The target is urease accessory protein UreD from Blautia.

Target sequence: MAEAPLTATGFYEGSGGGSFGRRSELFLSTILQGEEAVLDEVQFTAPFKIMEPFREEKDYLKVMILSASPGIMEGDIQEQHIHVGRGTRLEVCSQAFEKIHRMKSGCARRHIRICQESDSFLYYVPQPAIPFRDSAFDNIVEVELEKETSRFIFQDILSCGRTAYGECFDYKYYNSLVQVRREGRLIYRDNTRYDPHTLYMEETGMYEGYTHLASLLLCGLSKDSKWADKAREILEYTGEVEGGVSFLASGDAVVRILGRQAQKLEMLCKRIIES

Starting binder sequence: SRERRRRVIREAEELGERFLEERGINAEVYLIDLVKSGNVIINVYVLQEEFDEERVQRALRELFVELVRFLRRNR

Backbone model:
């Protein structure tokens, strides 16, 4: 496993008046060696660090990405590249909630590129994001699925803010673009722009009085109407949440869950995936 | 009934796609029917890589009104 460079924190421009940001990169790939999935390429710069992978099954690895920083800061540019090799299964998660700090005049950006070969599986499940007051964040997730046998689960949870501090929808904006292509064709595009200055975030059609939104995208998993009905039943009989299930024209599934606790939403997502 | 509700949701999605197609916008519309309130989350993704964002946003605001009206008539 590669070690993170200690010098990758070197975005110092001196004291005084400059805006500072850190450019960070992470490359992660898997390959099948015999019947075992192994990490093929692992490269990262500070503040990223990749923990020793956990082998859930011969062909299934769980990888945790850490960030040795207090969170996402003004001017930060993060790039992640994940390549899931044929026949391998990979779960990628993160250690801590993603704090998106206050920003004066700039923003932070993250671009995640995922490429999945045939007969591969990826469960991409970052920790929930917490956009602080005055934060400005652009997030892009681009996914290329080689074949219908490339299976992908994307789980994303967004908080309205630091609710324990009484912060809710006090950020400047949170932009999220998620695009998925299968065999080069666009099968999913969610370009969501949350701008509280121009939107009434708590009203019908937005957060409906809840504080947390979970978005779940399931591609290539052959989910059918029986699964969807079970998912709806789980949501219906769970207190203090609201949600629903839909199918895309491609036949892939989308779930949205509104709630007041990130941990409860994480648990529900897992139950729905496994139902 | 649950079957009727699913049909209404599908009809709303088709209505939304036709509404946008008539305005030169190639898009997919999908609705997430919330299990408790009977409200929906309306999602539109434009299938064109280049488009006039302001024109599309105006069309989407009009679409929202039409879809809400349709869903209320067919509750």
């Amino acid at each position: 496993m590669a070690e993170a460079p200690l010098t990758a924190t070197g975005f110092y421009e001196g004291s005084g008046g400059g805006s500072f940001g850190r450019r960070s990169e992470l490359f992660l790939s898997t390959i099948l060696q015999g019947e075992e999935a192994v990490l093929d390429e692992v490269q990262f710069t500070a503040p990223f660090k990749i923990m020793e992978p956990f082998r859930e099954e011969k062909d299934y690895l769980k990888v945790m990405i850490l960030s040795a920083s207090p969170g996402i800061m003004e001017g930060d540019i993060q790039e992640q590249h994940i390549h899931v090799g044929r026949g391998t299964r990979l779960e990628v998660c993160s250690q801590a909630f993603e704090k998106i700090h206050r920003m004066k005049s700039g923003c932070a950006r993250r671009h995640i590129r995922i490429c999945q070969e045939s007969d591969s599986f990826l469960y991409y499940v970052p920790q929930p994001a917490i956009p602080f007051r005055d934060s400005a964040f652009d997030n892009i997730v681009e996914v290329e699925l080689e074949k219908e046998t490339s299976r992908f689960i994307f789980q994303d949870i967004l908080s309205c803010g630091r609710t324990a501090y009484g912060e809710c929808f006090d950020y400047k904006y949170y932009n999220s673009l998620v695009q998925v292509r299968r065999e080069g064709r666009l099968i999913y595009r969610d370009n969501t722009r949350y701008d509280p200055h121009t939107l009434y975030m708590e009203e019908t059609g937005m957060y409906e009085g809840y504080t947390h939104l979970a978005s779940l995208l399931l591609c290539g998993l052959s989910k059918d109407s029986k699964w969807a009905d079970k998912a709806r039943e789980i949501l219906e009989y769970t207190g203090e949440v609201e949600g629903g299930v839909s199918f895309l024209a491609s036949g892939d599934a989308v779930v949205r869950i509104l709630g007041r606790q990130a941990q409860k939403l994480e648990m529900l997502c897992k139950r729905i995936i496994e139902s | 009934s649950r079957e009727r509700r699913r049909r209404v949701i599908r009809e709303a999605e088709e209505l939304g796609e036709r509404f946008l197609e008539e305005r030169g916008i190639n898009a997919e519309v999908y609705l997430i029917d919330l299990v408790k309130s009977g409200n929906v989350i309306i999602n539109v993704y434009v299938l064109q890589e280049e488009f006039d964002e302001e024109r599309v946003q105006r069309a989407l605001r009009e679409l929202f009104v039409e879809l809400v009206r349709f869903l209320r008539r067919n509750r």

Every structure described here, and every gain, loss or lack of change in binding, is a computational estimate rather than a measurement.

## Step 1: Y45V

Y45, in the binder's second strand, lies against target Y188 and R189 and hydrogen-bonds to the backbone of target I187. The predicted verdict on Y45V is essentially unchanged binding, so the starting design remains the running best.

Valine keeps the contacts with Y188 and R189 but cannot form the hydrogen bond. The binder shifts, and its E28 loses a hydrogen bond to the backbone of target A249. A smaller nonpolar side chain appears sufficient at position 45.

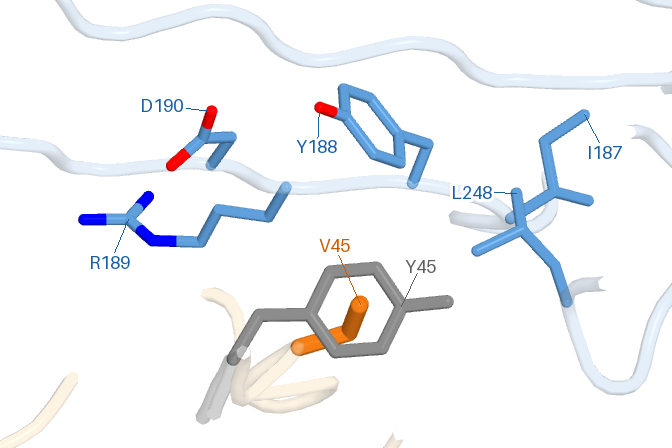
Y45V near target I187, Y188, R189, D190 and L248, with the old side chain in gray, the new one in orange and target residues in blue. These views use one predicted model apiece and draw its polar contacts as dashes; a bond that most other predictions lack is treated as absent in the text.

## Step 2: R2H

R2, in the binder's first helix, has no persistent contact with the target. R2H is expected to make little difference to binding and is not kept.

Histidine also stays clear of the target. Because it is mostly uncharged, the result suggests that a positive charge is unnecessary here.

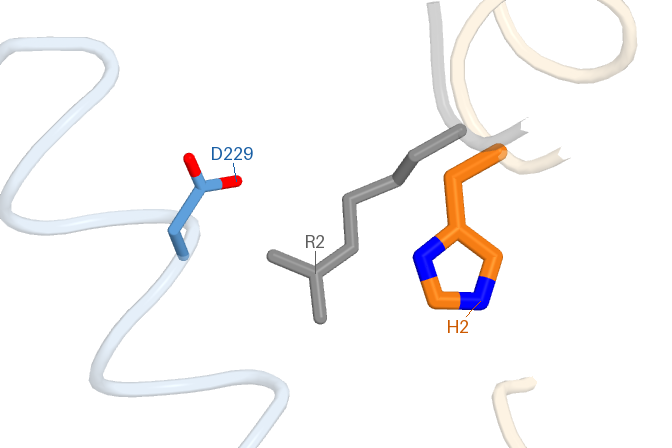
R2H with target D229.

## Step 3: E49D

E49, in a binder loop, only grazes target R181. E49D, when placed in the running best, is predicted to leave binding about where it was, and is set aside.

The shorter aspartate forms salt bridges with target R181 and R189, and the backbone of binder V46 gains a hydrogen bond to R189. These additions may yield little because exposed charges already interact well with water.

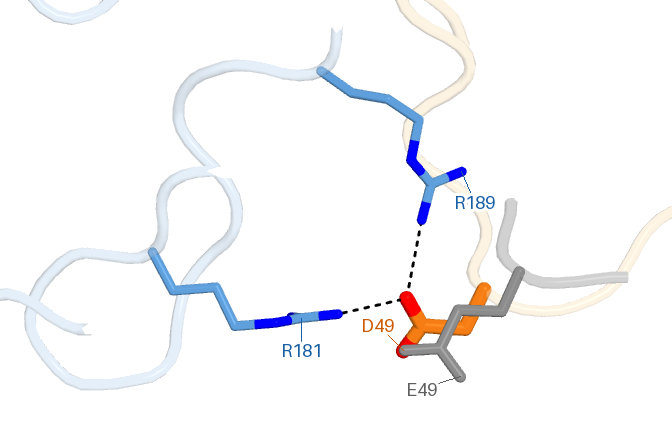
E49D with target R181 and R189.

## Step 4: L34A

L34, in the loop after the binder's first strand, rests on target E242 and G243. Owing to L34A, the modelled complex weakens greatly, and leucine stays.

Alanine touches E242 but no longer reaches G243. The binder moves and loses the hydrogen bond between its L31 backbone and target S246, although binder Y45 and F51 gain contacts elsewhere. Leucine likely covers the backbone left exposed at the target's glycine and helps hold the neighboring strand in place.

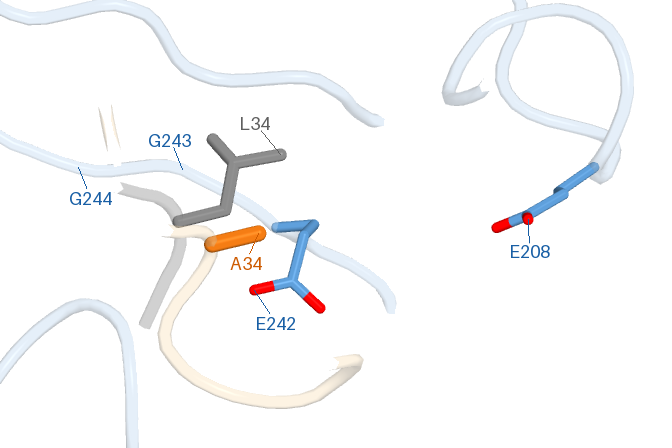
L34A near target E242, G243 and G244.

## Step 5: R2E

This substitution places an acid at binder R2, which lacks any lasting target contact. Relative to the running best, R2E weakens the predicted association with the target and is discarded.

Glutamate makes no stable contact either, so direct interactions do not explain the loss. Since histidine is tolerated, the added negative charge may be responsible, perhaps through longer-range repulsion from target D229 and E236.

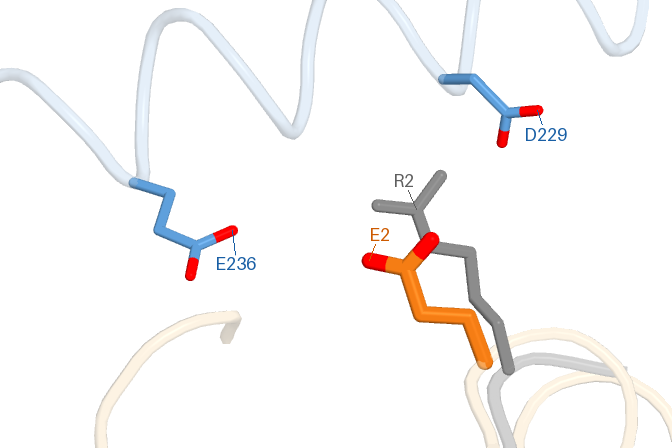
R2E with target D229 and E236.

## Step 6: I32M

I32, in the binder's first strand, sits against target G244, V245 and R256. The predicted verdict on I32M is improved binding, and this design becomes the running best.

Methionine retains those contacts and extends to V254 and V255 on the adjacent target strand. Its long, flexible, unbranched side chain probably fits this surface more fully. The binder also shifts: its Y30 leaves target V254 and takes over from E28 in hydrogen-bonding to the target's A249 backbone. Binder N39 gains a hydrogen bond to target E208, and binder Y45 now touches target D190.

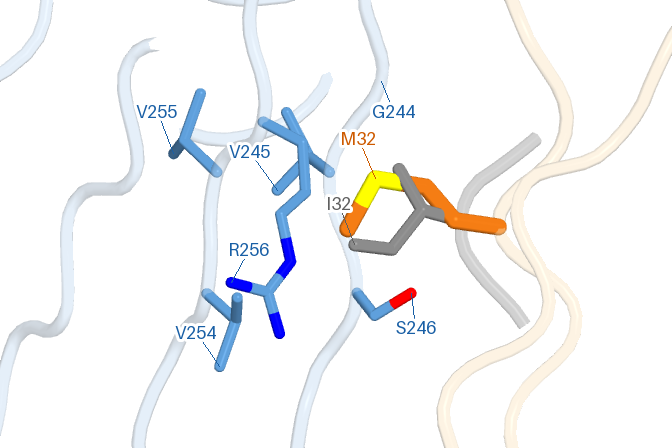
I32M among target G244, V245, V254, V255 and R256.

## Step 7: M32L

Binder M32 now spans target G244, V245, V254, V255 and R256. M32L is predicted to impair binding severely, so methionine is retained.

Leucine picks up target S246 but loses V254 and V255, and binder L47 comes away from target Y188. Hydrophobicity alone seems insufficient, as neither branched residue, leucine or isoleucine, matches methionine's reach.

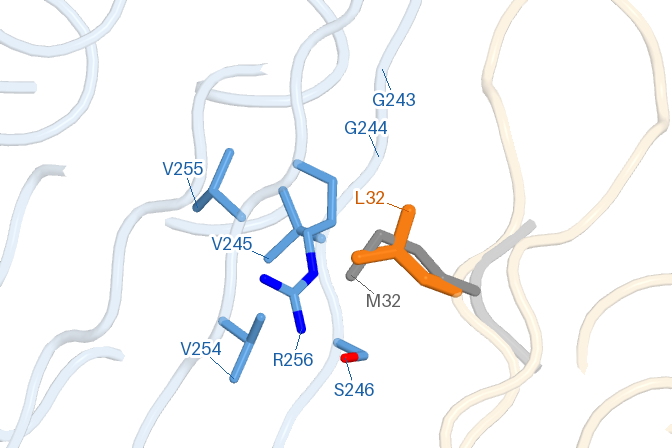
M32L near target G244, V245, S246, V254, V255 and R256.

## Step 8: M32E

Here an acid replaces binder M32, which packs across both target strands, including against R256. M32E, when placed in the running best, shifts predicted binding sharply for the worse and is dropped.

Glutamate forms a salt bridge with target R256 and a hydrogen bond to S246, but also misses V254 and V255. Binder L47 and F51 lose their packing on target L186, Y188 and R189. The new polar bonds probably cannot repay the lost packing and the cost of partly burying a charge.

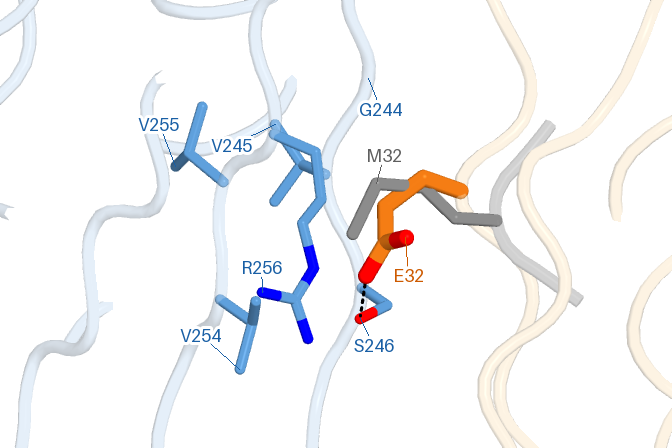
M32E near target S246, V254, V255 and R256.

## Step 9: V40F

V40, in the binder's second strand, does not consistently touch the target. With V40F, the complex is predicted to stay about as stable as before, and the substitution is not adopted.

Phenylalanine only brushes target E208. The extra bulk apparently finds little surface to pack against.

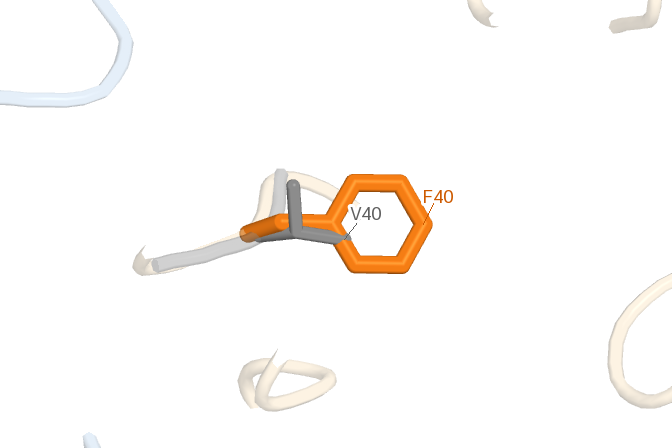
V40F, with no target residue close enough to be drawn.

## Step 10: E28N

E28, in the binder's first strand, has only a marginal contact with target A249 in the running best. Relative to that design, E28N greatly weakens the predicted association, so glutamate stays.

Asparagine's contact with A249 is just as faint. Elsewhere, binder N39 loses its hydrogen bond to target E208, and binder L47 leaves target Y188. The local contacts do not explain so large a loss, which may reflect an indirect effect on how the binder sits.

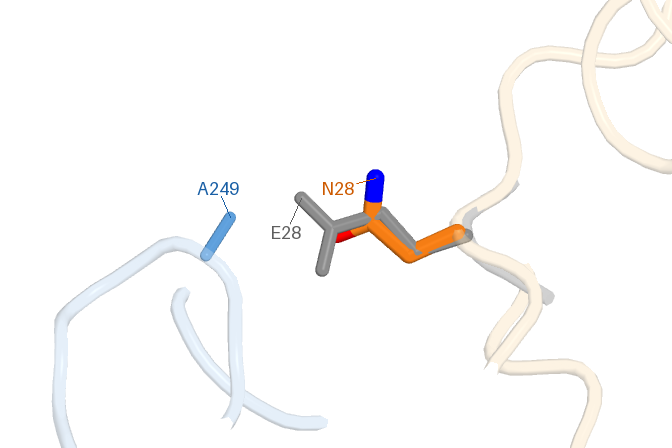
E28N beside target A249.

## Step 11: I41G

I41, in the binder's second strand, packs against target R256. The predicted verdict on I41G is greatly reduced binding, and the running best stands.

Glycine has no sustained contact with the target. The substitution likely uncovers the nonpolar part of the arginine side chain, and glycine's flexibility may also destabilize the binder's strand.

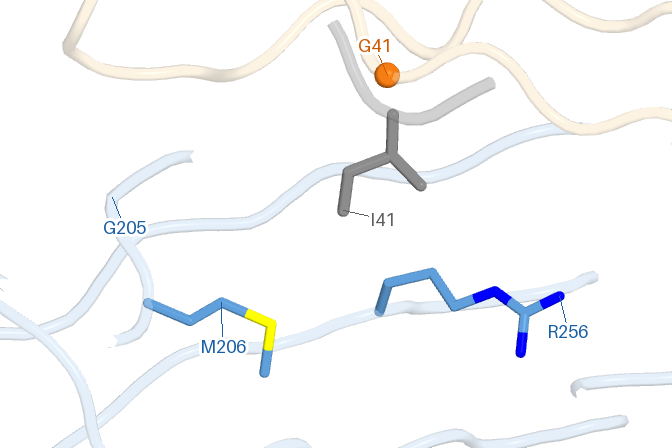
I41G near target G205, M206 and R256.

## Step 12: Y30H

Y30, in the binder's first strand, lies on target L248 and hydrogen-bonds to the backbone of A249. Y30H is predicted to improve binding, and it joins I32M in the new running best.

Histidine keeps the L248 contact and bonds instead to the backbone of target F247. Binder E28 regains its packing and hydrogen bond at A249, while binder N39 loses its bond to target E208. The smaller ring may let positions 28 and 30 each engage their own part of the target backbone.

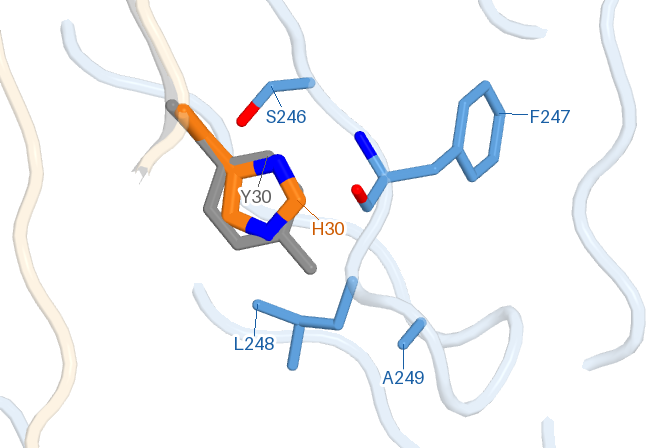
Y30H beside target S246, F247, L248 and A249.

## Step 13: E49D

In the current running best, the binder's loop residue E49 already forms a salt bridge with target R181. E49D, when placed in this design, again leaves predicted binding about where it was, and is not carried forward.

Aspartate makes the same salt bridge, which suggests that either acid is long enough.

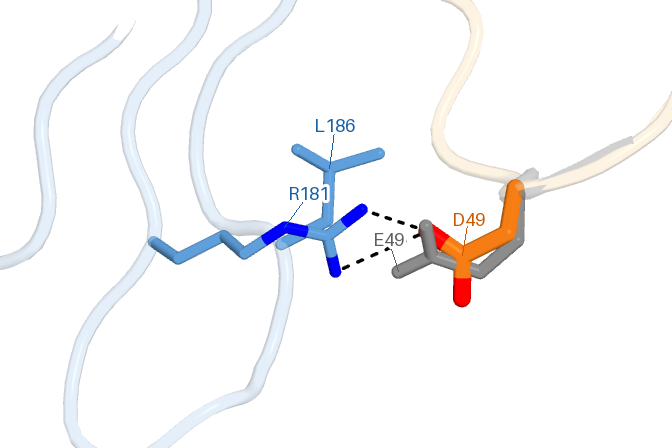
E49D near target R181 and L186.

## Step 14: Y45F

Binder Y45 now packs against target Y188, R189, D190 and L248 and hydrogen-bonds to R256. With Y45F, the modelled complex holds together much as before, and tyrosine is left in place.

Phenylalanine preserves the packing but lacks the hydroxyl group and the bond to R256. Together with the earlier valine result, this suggests that the hydroxyl contributes little.

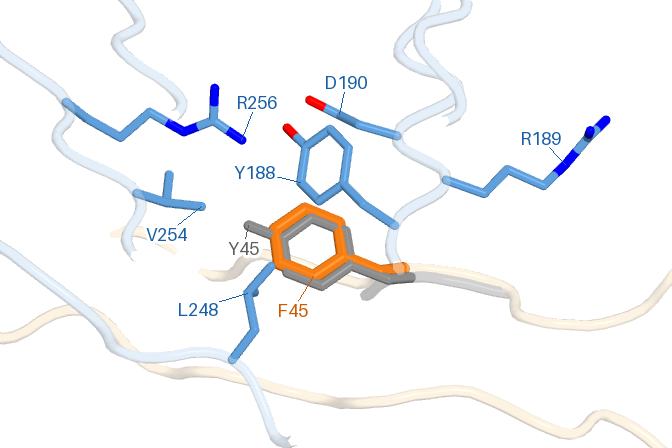
Y45F among target Y188, R189, D190, L248 and R256.

## Step 15: V35P

V35, in the loop between the binder's strands, packs on target helix residues R232, L235 and E236, while its backbone hydrogen-bonds to target E242 and G243. Relative to the running best, V35P does not appreciably alter the predicted association and is not kept.

Proline, which has no backbone NH to donate, gives up these interactions and only skims E242. Binder K36 gains hydrogen bonds to the backbone of target L235 and E236, and binder H30 trades its bond to target F247 for packing on S246. This rearrangement may offset the losses.

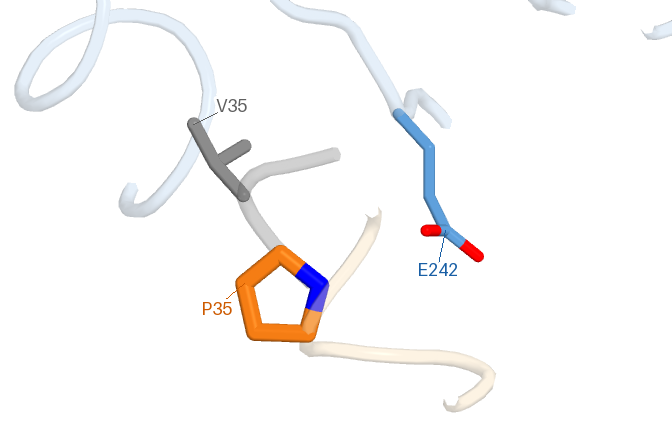
V35P near target E242, with the old binder superimposed on the new pose.

## The final design and the target's preferences

The best design overall carries Y30H and I32M. It is predicted to bind much better than the starting design, and its interface is modelled with confidence.

Final binder sequence: SRERRRRVIREAEELGERFLEERGINAEVHLMDLVKSGNVIINVYVLQEEFDEERVQRALRELFVELVRFLRRNR

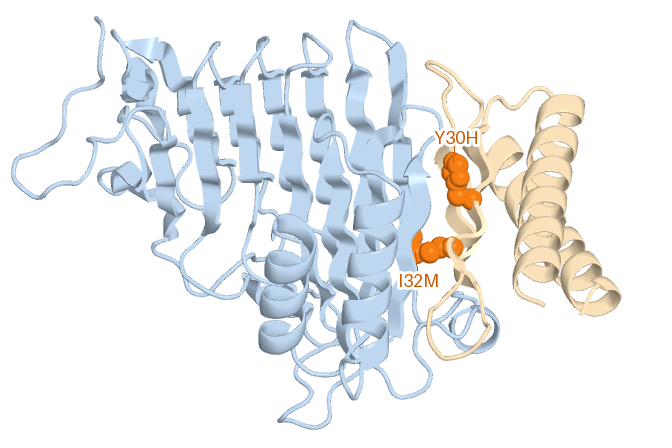
The whole final complex, with the target in pale blue, the binder in pale orange and the side chains that differ from the start as orange spheres.

The predictions favor a binder that packs closely over the target strands around G243–L248 and V254–R256. Binder position 32 does best with long, flexible, nonpolar methionine, while position 30 prefers histidine to tyrosine. Leucine at 34 and isoleucine at 41 supply nonpolar bulk over target G243 and R256, respectively. Glutamate at 28 is worth keeping, although the reason is unclear.

Binder K36, S37 and N43 contribute hydrogen bonds, L47, F51 and F64 add packing, and E53 pairs with target R193, but none of these positions is tested. There appears to be latitude at position 45 for valine or phenylalanine, at 49 for either acid, at 35 for proline and at 40 for phenylalanine.

The predictions argue against leucine or glutamate at 32, alanine at 34, glycine at 41, asparagine at 28 and glutamate at 2. Across these steps, a close fit to the target's strands is favored over additional salt bridges.